The target was a GntR family transcriptional regulator from Lachnospiraceae.

Target sequence: MLIEIDYRDKRPLYEQISGKIEELILCGVISADEALPSVRSLAMDLSINPNTIQKAYDALEQRGLCYSVTGRGRFAASADEVLPAKKREILDELDAVVDKAAKIGMTSAELIDRVSKKMTT

Starting nanobody (VHH), numbered sequentially along the chain: EVQLLESGGGEVQPGGSLRLSCAASGFTFSGYSFSWYRQAPGKQREWVSHINKNGRTIYAESVKGRFTISRDNAKNTLYLQMSSLRAEDTAVYYCARIENLLTQEVDVWGQGTLVTVKP

Predicted structure:
């Protein structure tokens, strides 16, 4: 339920899992230094191959969203440490979208209106 | 003795509102995270909303924008404010002390309170 796998989604399972955990870390629901469940425990709970969970955790760690402590497991990183880089990434994606919009003649007024409506819902 | 006791359930018309309470006792309330779950007749229990120790919240898509989870650490009480209720919200609602959010590991369940949204 909290982590729901959408088998119609074309993304790999590990990306769906890591993406949800990332959201929870960035919004602060998973607190800094909170222990993540073991690969086996989470795999059992989701009925997913442990290798998929391992890959999701590896992806999170590569992006700095969690860290390992030898002999103790994996832990969530602080949102404060990772949010600036994530915000930059989102703004880069926005720039690309704005460039595409400008090429077909969309106005800044149209884009601003859409952003305003989307963020208020 | 660790206990969670729900109250505030009842009958309501579609579009109506109810506020559920969950009184906690026997442990340090402020040190734990909590969720609300619900179980409709004939269905599996499903997660509704979560609030962590720092007051950060998340919601199931089916209730986002209509339900608000909150906590009052001074009163050792968890709340669920429900608005814009629909027939599909009819269920027994349970509060739960959460051991692990990602595995949805619950270490203490409440007894439940019935919410009926009349068609």
């Amino acid at each position: 339920m909290l982590i729901e796998i959408d088998y119609r989604d074309k993304r790999p399972l590990y990306e769906q899992i890591s993406g949800k955990i990332e959201e929870l870390i960035l919004c602060g629901v998973i607190s800094a230094d909170e222990a993540l469940p073991s690969v086996r425990s989470l795999a059992m709970d989701l009925s997913i191959n442990p290798n998929t969970i391992q890959k999701a955790y590896d992806a999170l760690e590569q992006r700095g969203l969690c860290y390992s402590v030898t002999g103790r497991g994996r832990f969530a990183a602080s949102a404060d440490e990772v949010l600036p880089a994530k915000k930059r990434e989102i703004l880069d994606e926005l720039d690309a979208v704005v460039d595409k919009a400008a090429k077909i003649g969309m106005t800044s007024a149209e884009l601003i209106d859409r952003v305003s409506k989307k963020m208020t819902t | 003795e660790v206990q969670l006791l729900e109250s505030g359930g009842g009958e309501v018309q579609p579009g109506g509102s109810l506020r559920l309470s969950c009184a906690a006792s026997g442990f340090t309330f402020s040190g734990y995270s909590f969720s609300w779950y619900r179980q409709a007749p004939g269905k599996q229990r499903e997660w509704v909303s979560h609030i962590n120790k720092n007051g950060r919240t998340i919601y199931a898509e089916s209730v986002k924008g209509r339900f608000t989870i909150s906590r009052d650490n001074a009163k050792n009480t968890l709340y669920l404010q429900m608005s814009s209720l629909r027939a599909e919200d009819t269920a027994v609602y349970y509060c739960a002390r959460i051991e692990n959010l990602l595995t949805q590991e619950v270490d203490v369940w409440g007894q439940g309170t019935l919410v009926t949204v009349k068609p």

All structures and effects of sequence changes were computed rather than measured.

## Variant 1: L102G

Predicted affinity for the target after L102G was sharply reduced. In the starting design, this CDR3 leucine lay against target I3, I21, I30 and P37, whereas the glycine variant could not be placed reliably. Removing the side chain probably emptied a hydrophobic anchoring site. The starting design remained the parent sequence.

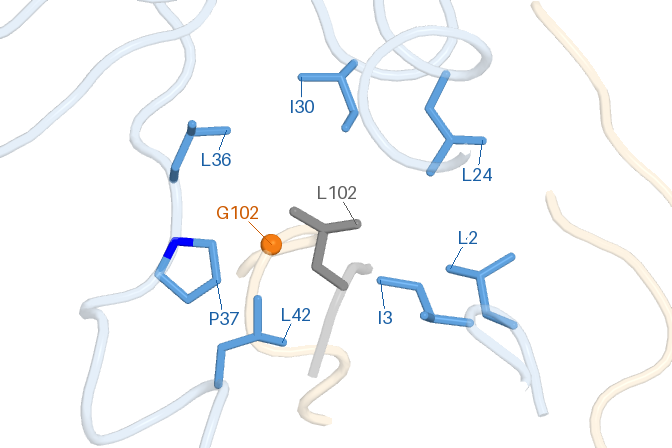
L102G laid onto the earlier pose, with the old residue gray, the new one orange, and target residues including I3, I30 and P37 blue. Throughout, dashed lines are the polar contacts of just the one model drawn; only those that persist from model to model count as bonds in the text.

## Variant 2: R56S

Relative to the parent sequence, R56S greatly reduced modelled binding. The CDR2 arginine had rested on target G28 and V29, and no dependable binding mode emerged with serine. Serine may have been too short and polar to cover this loop, and the change was dropped.

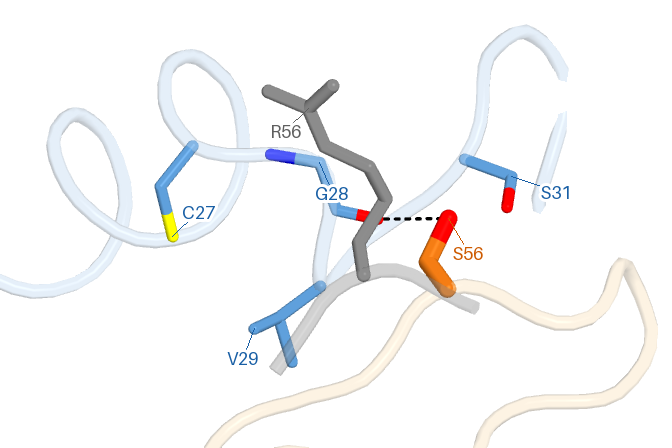
R56S beside target C27, G28, V29 and S31.

## Variant 3: R56V

Computed affinity after R56V stood above that of the parent sequence. Valine kept the contacts with target G28 and V29, suggesting that a compact nonpolar group suited this surface. Elsewhere, binder L101 reached target V29, while binder Q104 left target L2. R56V was carried forward.

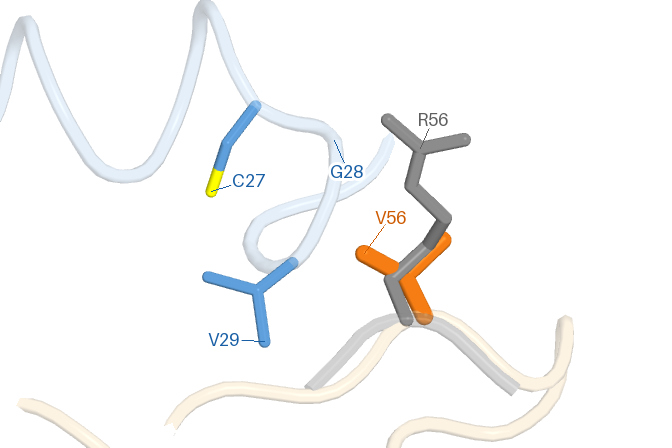
R56V beside target C27, G28 and V29.

## Variant 4: G31D

With G31D in place, the binder was predicted to roughly match the parent sequence. Neither residue at this CDR1 position made a persistent target contact, which probably explained why the added charge mattered little. The change was not kept.

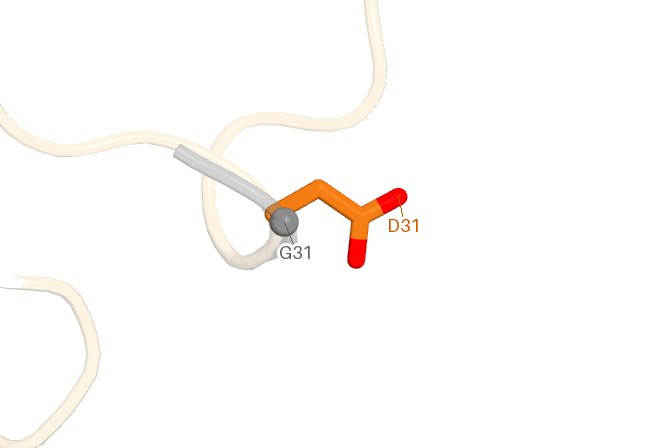
G31D, with no target residue near enough to be drawn.

## Variant 5: L102S

Introducing L102S into the parent sequence greatly loosened its predicted grip. The leucine's contacts with target I3, I21, I30 and P37 gave way to a hydrogen bond from serine to the backbone of target A35, and the binder shifted. Binder W47, H50 and Q104 gained contacts with target M1, L2 and I3, respectively, while binder N52 lost its packing against target V29, and binder N100 and T103 left target P37. The new interactions apparently could not replace the hydrophobic anchor, and leucine was retained.

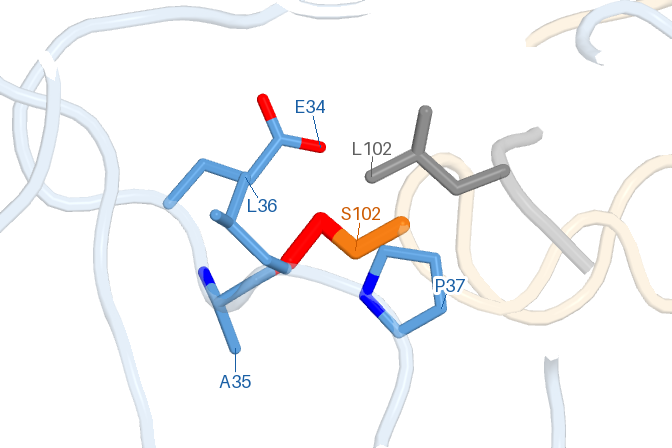
L102S near target E34, A35, L36 and P37, with the old binder laid onto the new pose.

## Variant 6: I58V

Predicted affinity fell after I58V. The CDR2 valine still touched target V29, as isoleucine had, but binder N52 and L101 no longer packed against that residue. The extra carbon of isoleucine may have helped several side chains fit around it. Isoleucine was retained.

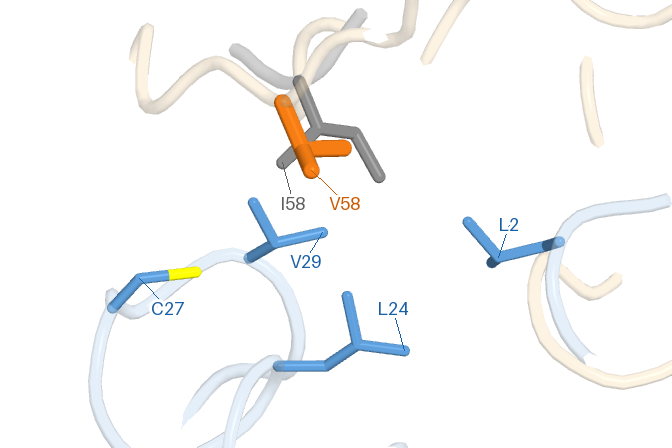
I58V beside target L2, L24, C27 and V29.

## Variant 7: L101Y

The effect of L101Y was a large reduction in modelled binding. The CDR3 leucine had contacted target L2 and V29, but with tyrosine the complex had no well-defined arrangement. The rigid aromatic ring was possibly too bulky for this space, and the change was discarded.

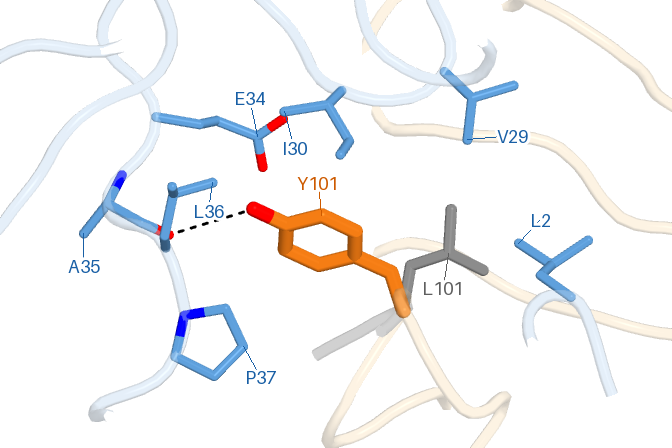
L101Y among target residues including L2, V29, I30 and E34.

## Variant 8: L102T

Expected affinity after L102T stood far below that of the parent sequence. Leucine had engaged target I3, I21, I30 and P37, whereas the threonine variant's placement was uncertain. Like glycine and serine, threonine probably lacked the nonpolar reach to fill this site. Leucine again stayed.

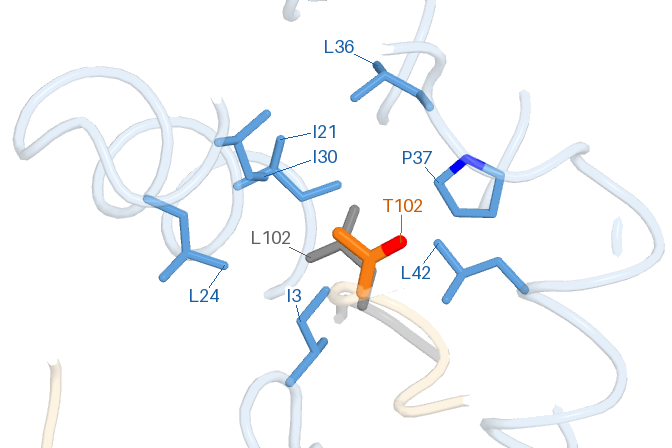
L102T among target residues including I3, I21, I30 and P37.

## Variant 9: N100Y

With N100Y in place, the binder was predicted to underperform the parent sequence. The CDR3 asparagine had lain against target P37, while tyrosine leaned on target A35 instead. Leaving the proline may have cost more than the new contact supplied, and the change was not adopted.

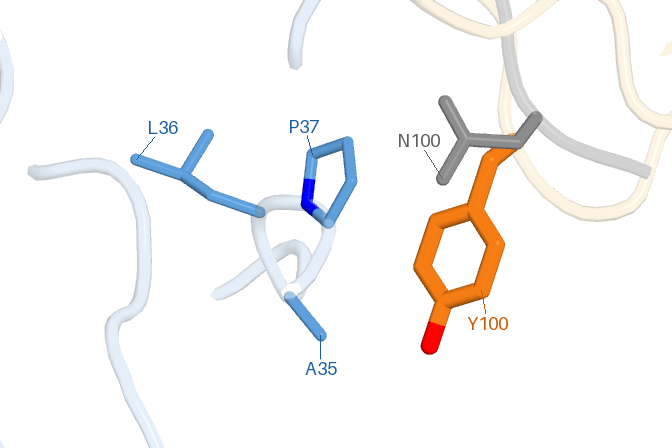
N100Y beside target A35, L36 and P37.

## Variant 10: V56N

Placing V56N in the parent sequence loosened its modelled hold on the target. Asparagine preserved the contacts with target G28 and V29 and added a hydrogen bond to the G28 backbone, and binder Q104 regained target L2. The bond may not have repaid the cost of stripping water from a polar amide. Valine was retained.

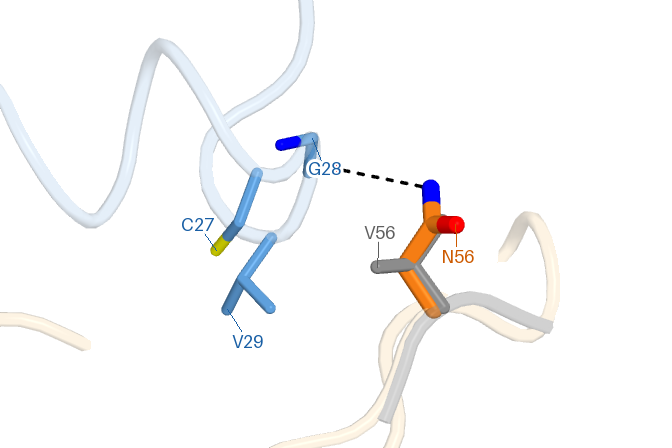
V56N beside target C27, G28 and V29.

## Variant 11: N100Q

Predicted affinity after N100Q was greatly improved. Glutamine rested on target P37, as asparagine had, and binder Q104 recovered its contact with target L2. The extra methylene may have positioned the amide better along the target loop, although these small contact differences did not explain the size of the gain. N100Q joined R56V in the parent sequence.

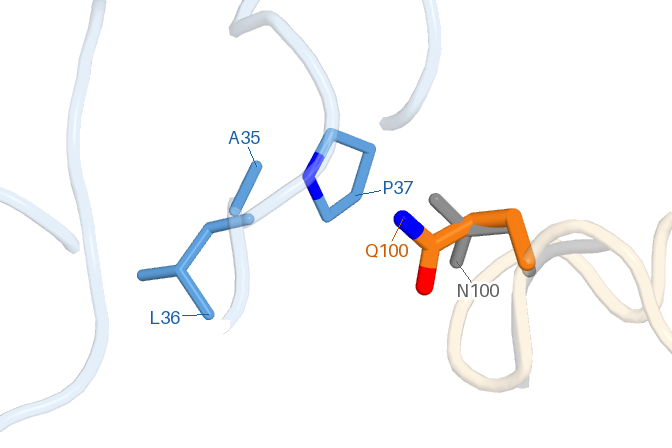
N100Q beside target A35, L36 and P37.

## Variant 12: L101V

Relative to the parent sequence, L101V improved computed binding. Valine kept the contact with target V29 and exchanged target L2 for E34. Binder L102 and T103 formed backbone-to-backbone hydrogen bonds with target L2 and M1, respectively, and L102 also reached target L42. In return, binder N52 lost its packing against target V29, and binder T103 left target L42 and D45. The smaller side chain plausibly let CDR3 settle against the target's N-terminal backbone. L101V was carried forward.

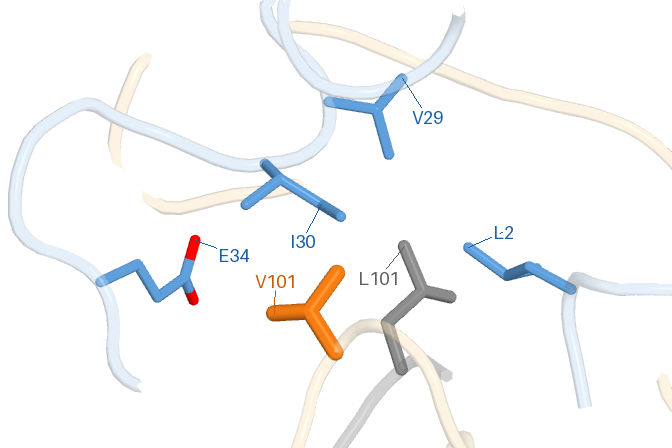
L101V beside target L2, V29, I30 and E34.

## Variant 13: V56K

Predicted affinity after V56K stood about level with that of the parent sequence. Lysine covered target G28 and V29 as valine had, probably using the hydrocarbon stretch of its side chain, which serine and asparagine largely lack. Valine remained in place.

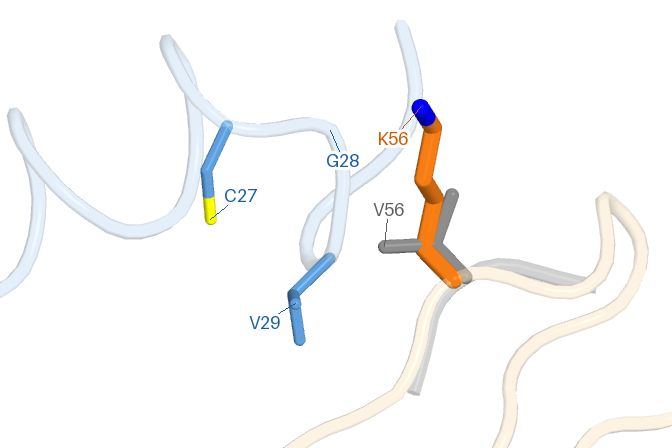
V56K beside target C27, G28 and V29.

## Variant 14: T57V

With T57V in place, the binder was expected to perform much like the parent sequence. Both residues at this CDR2 position only grazed target V29, so exchanging a hydroxyl for a methyl group probably had little bearing on the interface. The change was not kept.

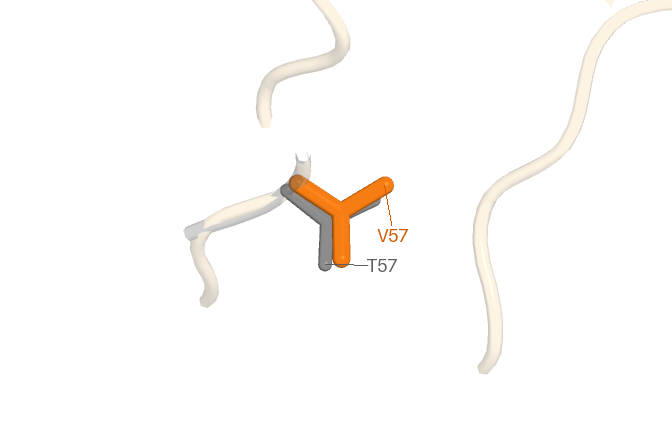
T57V, with no target residue close enough to be shown.

## Variant 15: T103A

Introducing T103A greatly weakened the parent sequence's predicted grip. The CDR3 threonine had touched target M1 and P37 and shared a backbone hydrogen bond with M1. Alanine kept only the P37 contact, and the backbone bond between binder L102 and target L2 also disappeared. Because alanine has the same backbone groups, the side chain probably mattered by holding the loop in shape. Threonine was retained.

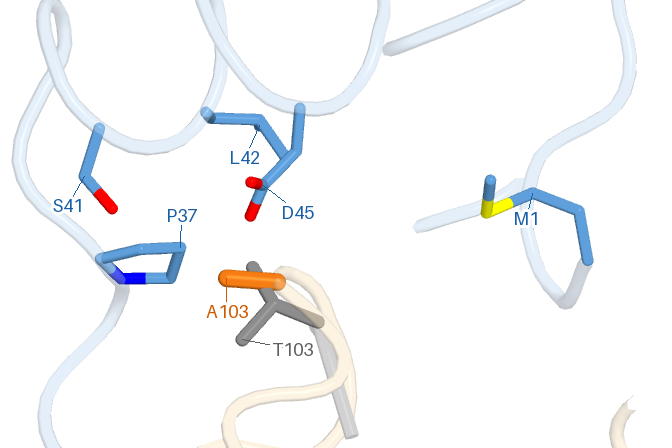
T103A near target M1, P37, S41, L42 and D45.

## Variant 16: T103S

Predicted affinity after T103S was essentially unchanged. Serine lost the packing against target M1 and P37, and binder L102 left target L42, but the backbone hydrogen bond with M1 survived. Set beside the alanine result, this suggested that threonine's hydroxyl mattered more than its methyl group. The parent sequence was kept.

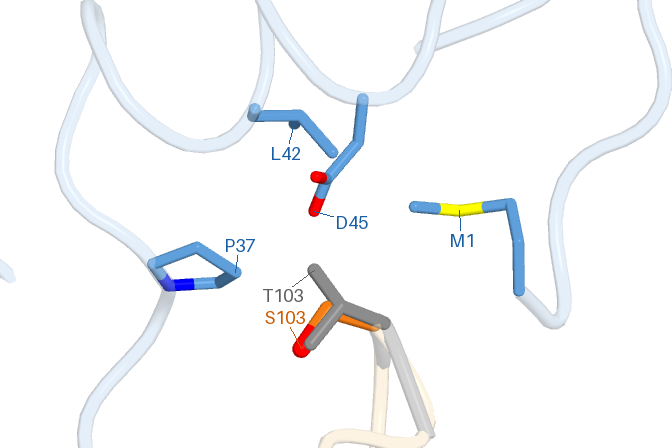
T103S near target M1, P37, L42 and D45.

## Final design

The best design combined R56V, N100Q and L101V. It was predicted to bind far better than the starting design, with a confidently modelled interface.

Final sequence: EVQLLESGGGEVQPGGSLRLSCAASGFTFSGYSFSWYRQAPGKQREWVSHINKNGVTIYAESVKGRFTISRDNAKNTLYLQMSSLRAEDTAVYYCARIEQVLTQEVDVWGQGTLVTVKP

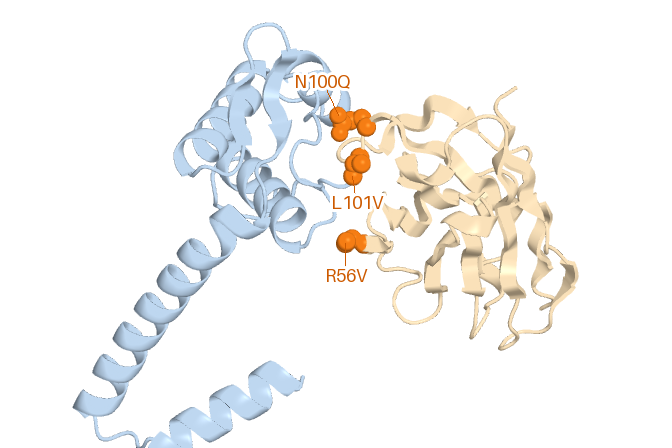
The final complex, with the target pale blue, the binder pale orange and the side chains that differ from the start as orange spheres.

## What the predictions favored

The predictions favored an interface anchored by binder L102, which in the final design lay among target I3, I21, I30, P37 and L42. Around it, they preferred a compact valine at binder position 101 and threonine or serine at 103, a combination that allowed backbone pairing with target M1 and L2. Glutamine was preferred at binder position 100, where it rested on target P37 and hydrogen-bonded to the backbone of target A35 in the final complex.

In CDR2, the target's G28–V29 loop was best covered by isoleucine at binder position 58 and by valine or lysine at 56. Binder N52 hydrogen-bonded to that loop's backbone and binder N54 to target S31, while binder W47 and Q104 contacted target L2, although none of these four was varied. The changes tried at binder positions 31 and 57 made little difference.

The predictions most strongly disfavored small or polar residues at binder position 102, tyrosine at 101, alanine at 103 and serine at 56. Asparagine at 56, valine at 58 and tyrosine at 100 carried smaller but clear penalties. New hydrogen bonds from polar substitutes at 56 and 102 did not make up for the nonpolar side chains they replaced.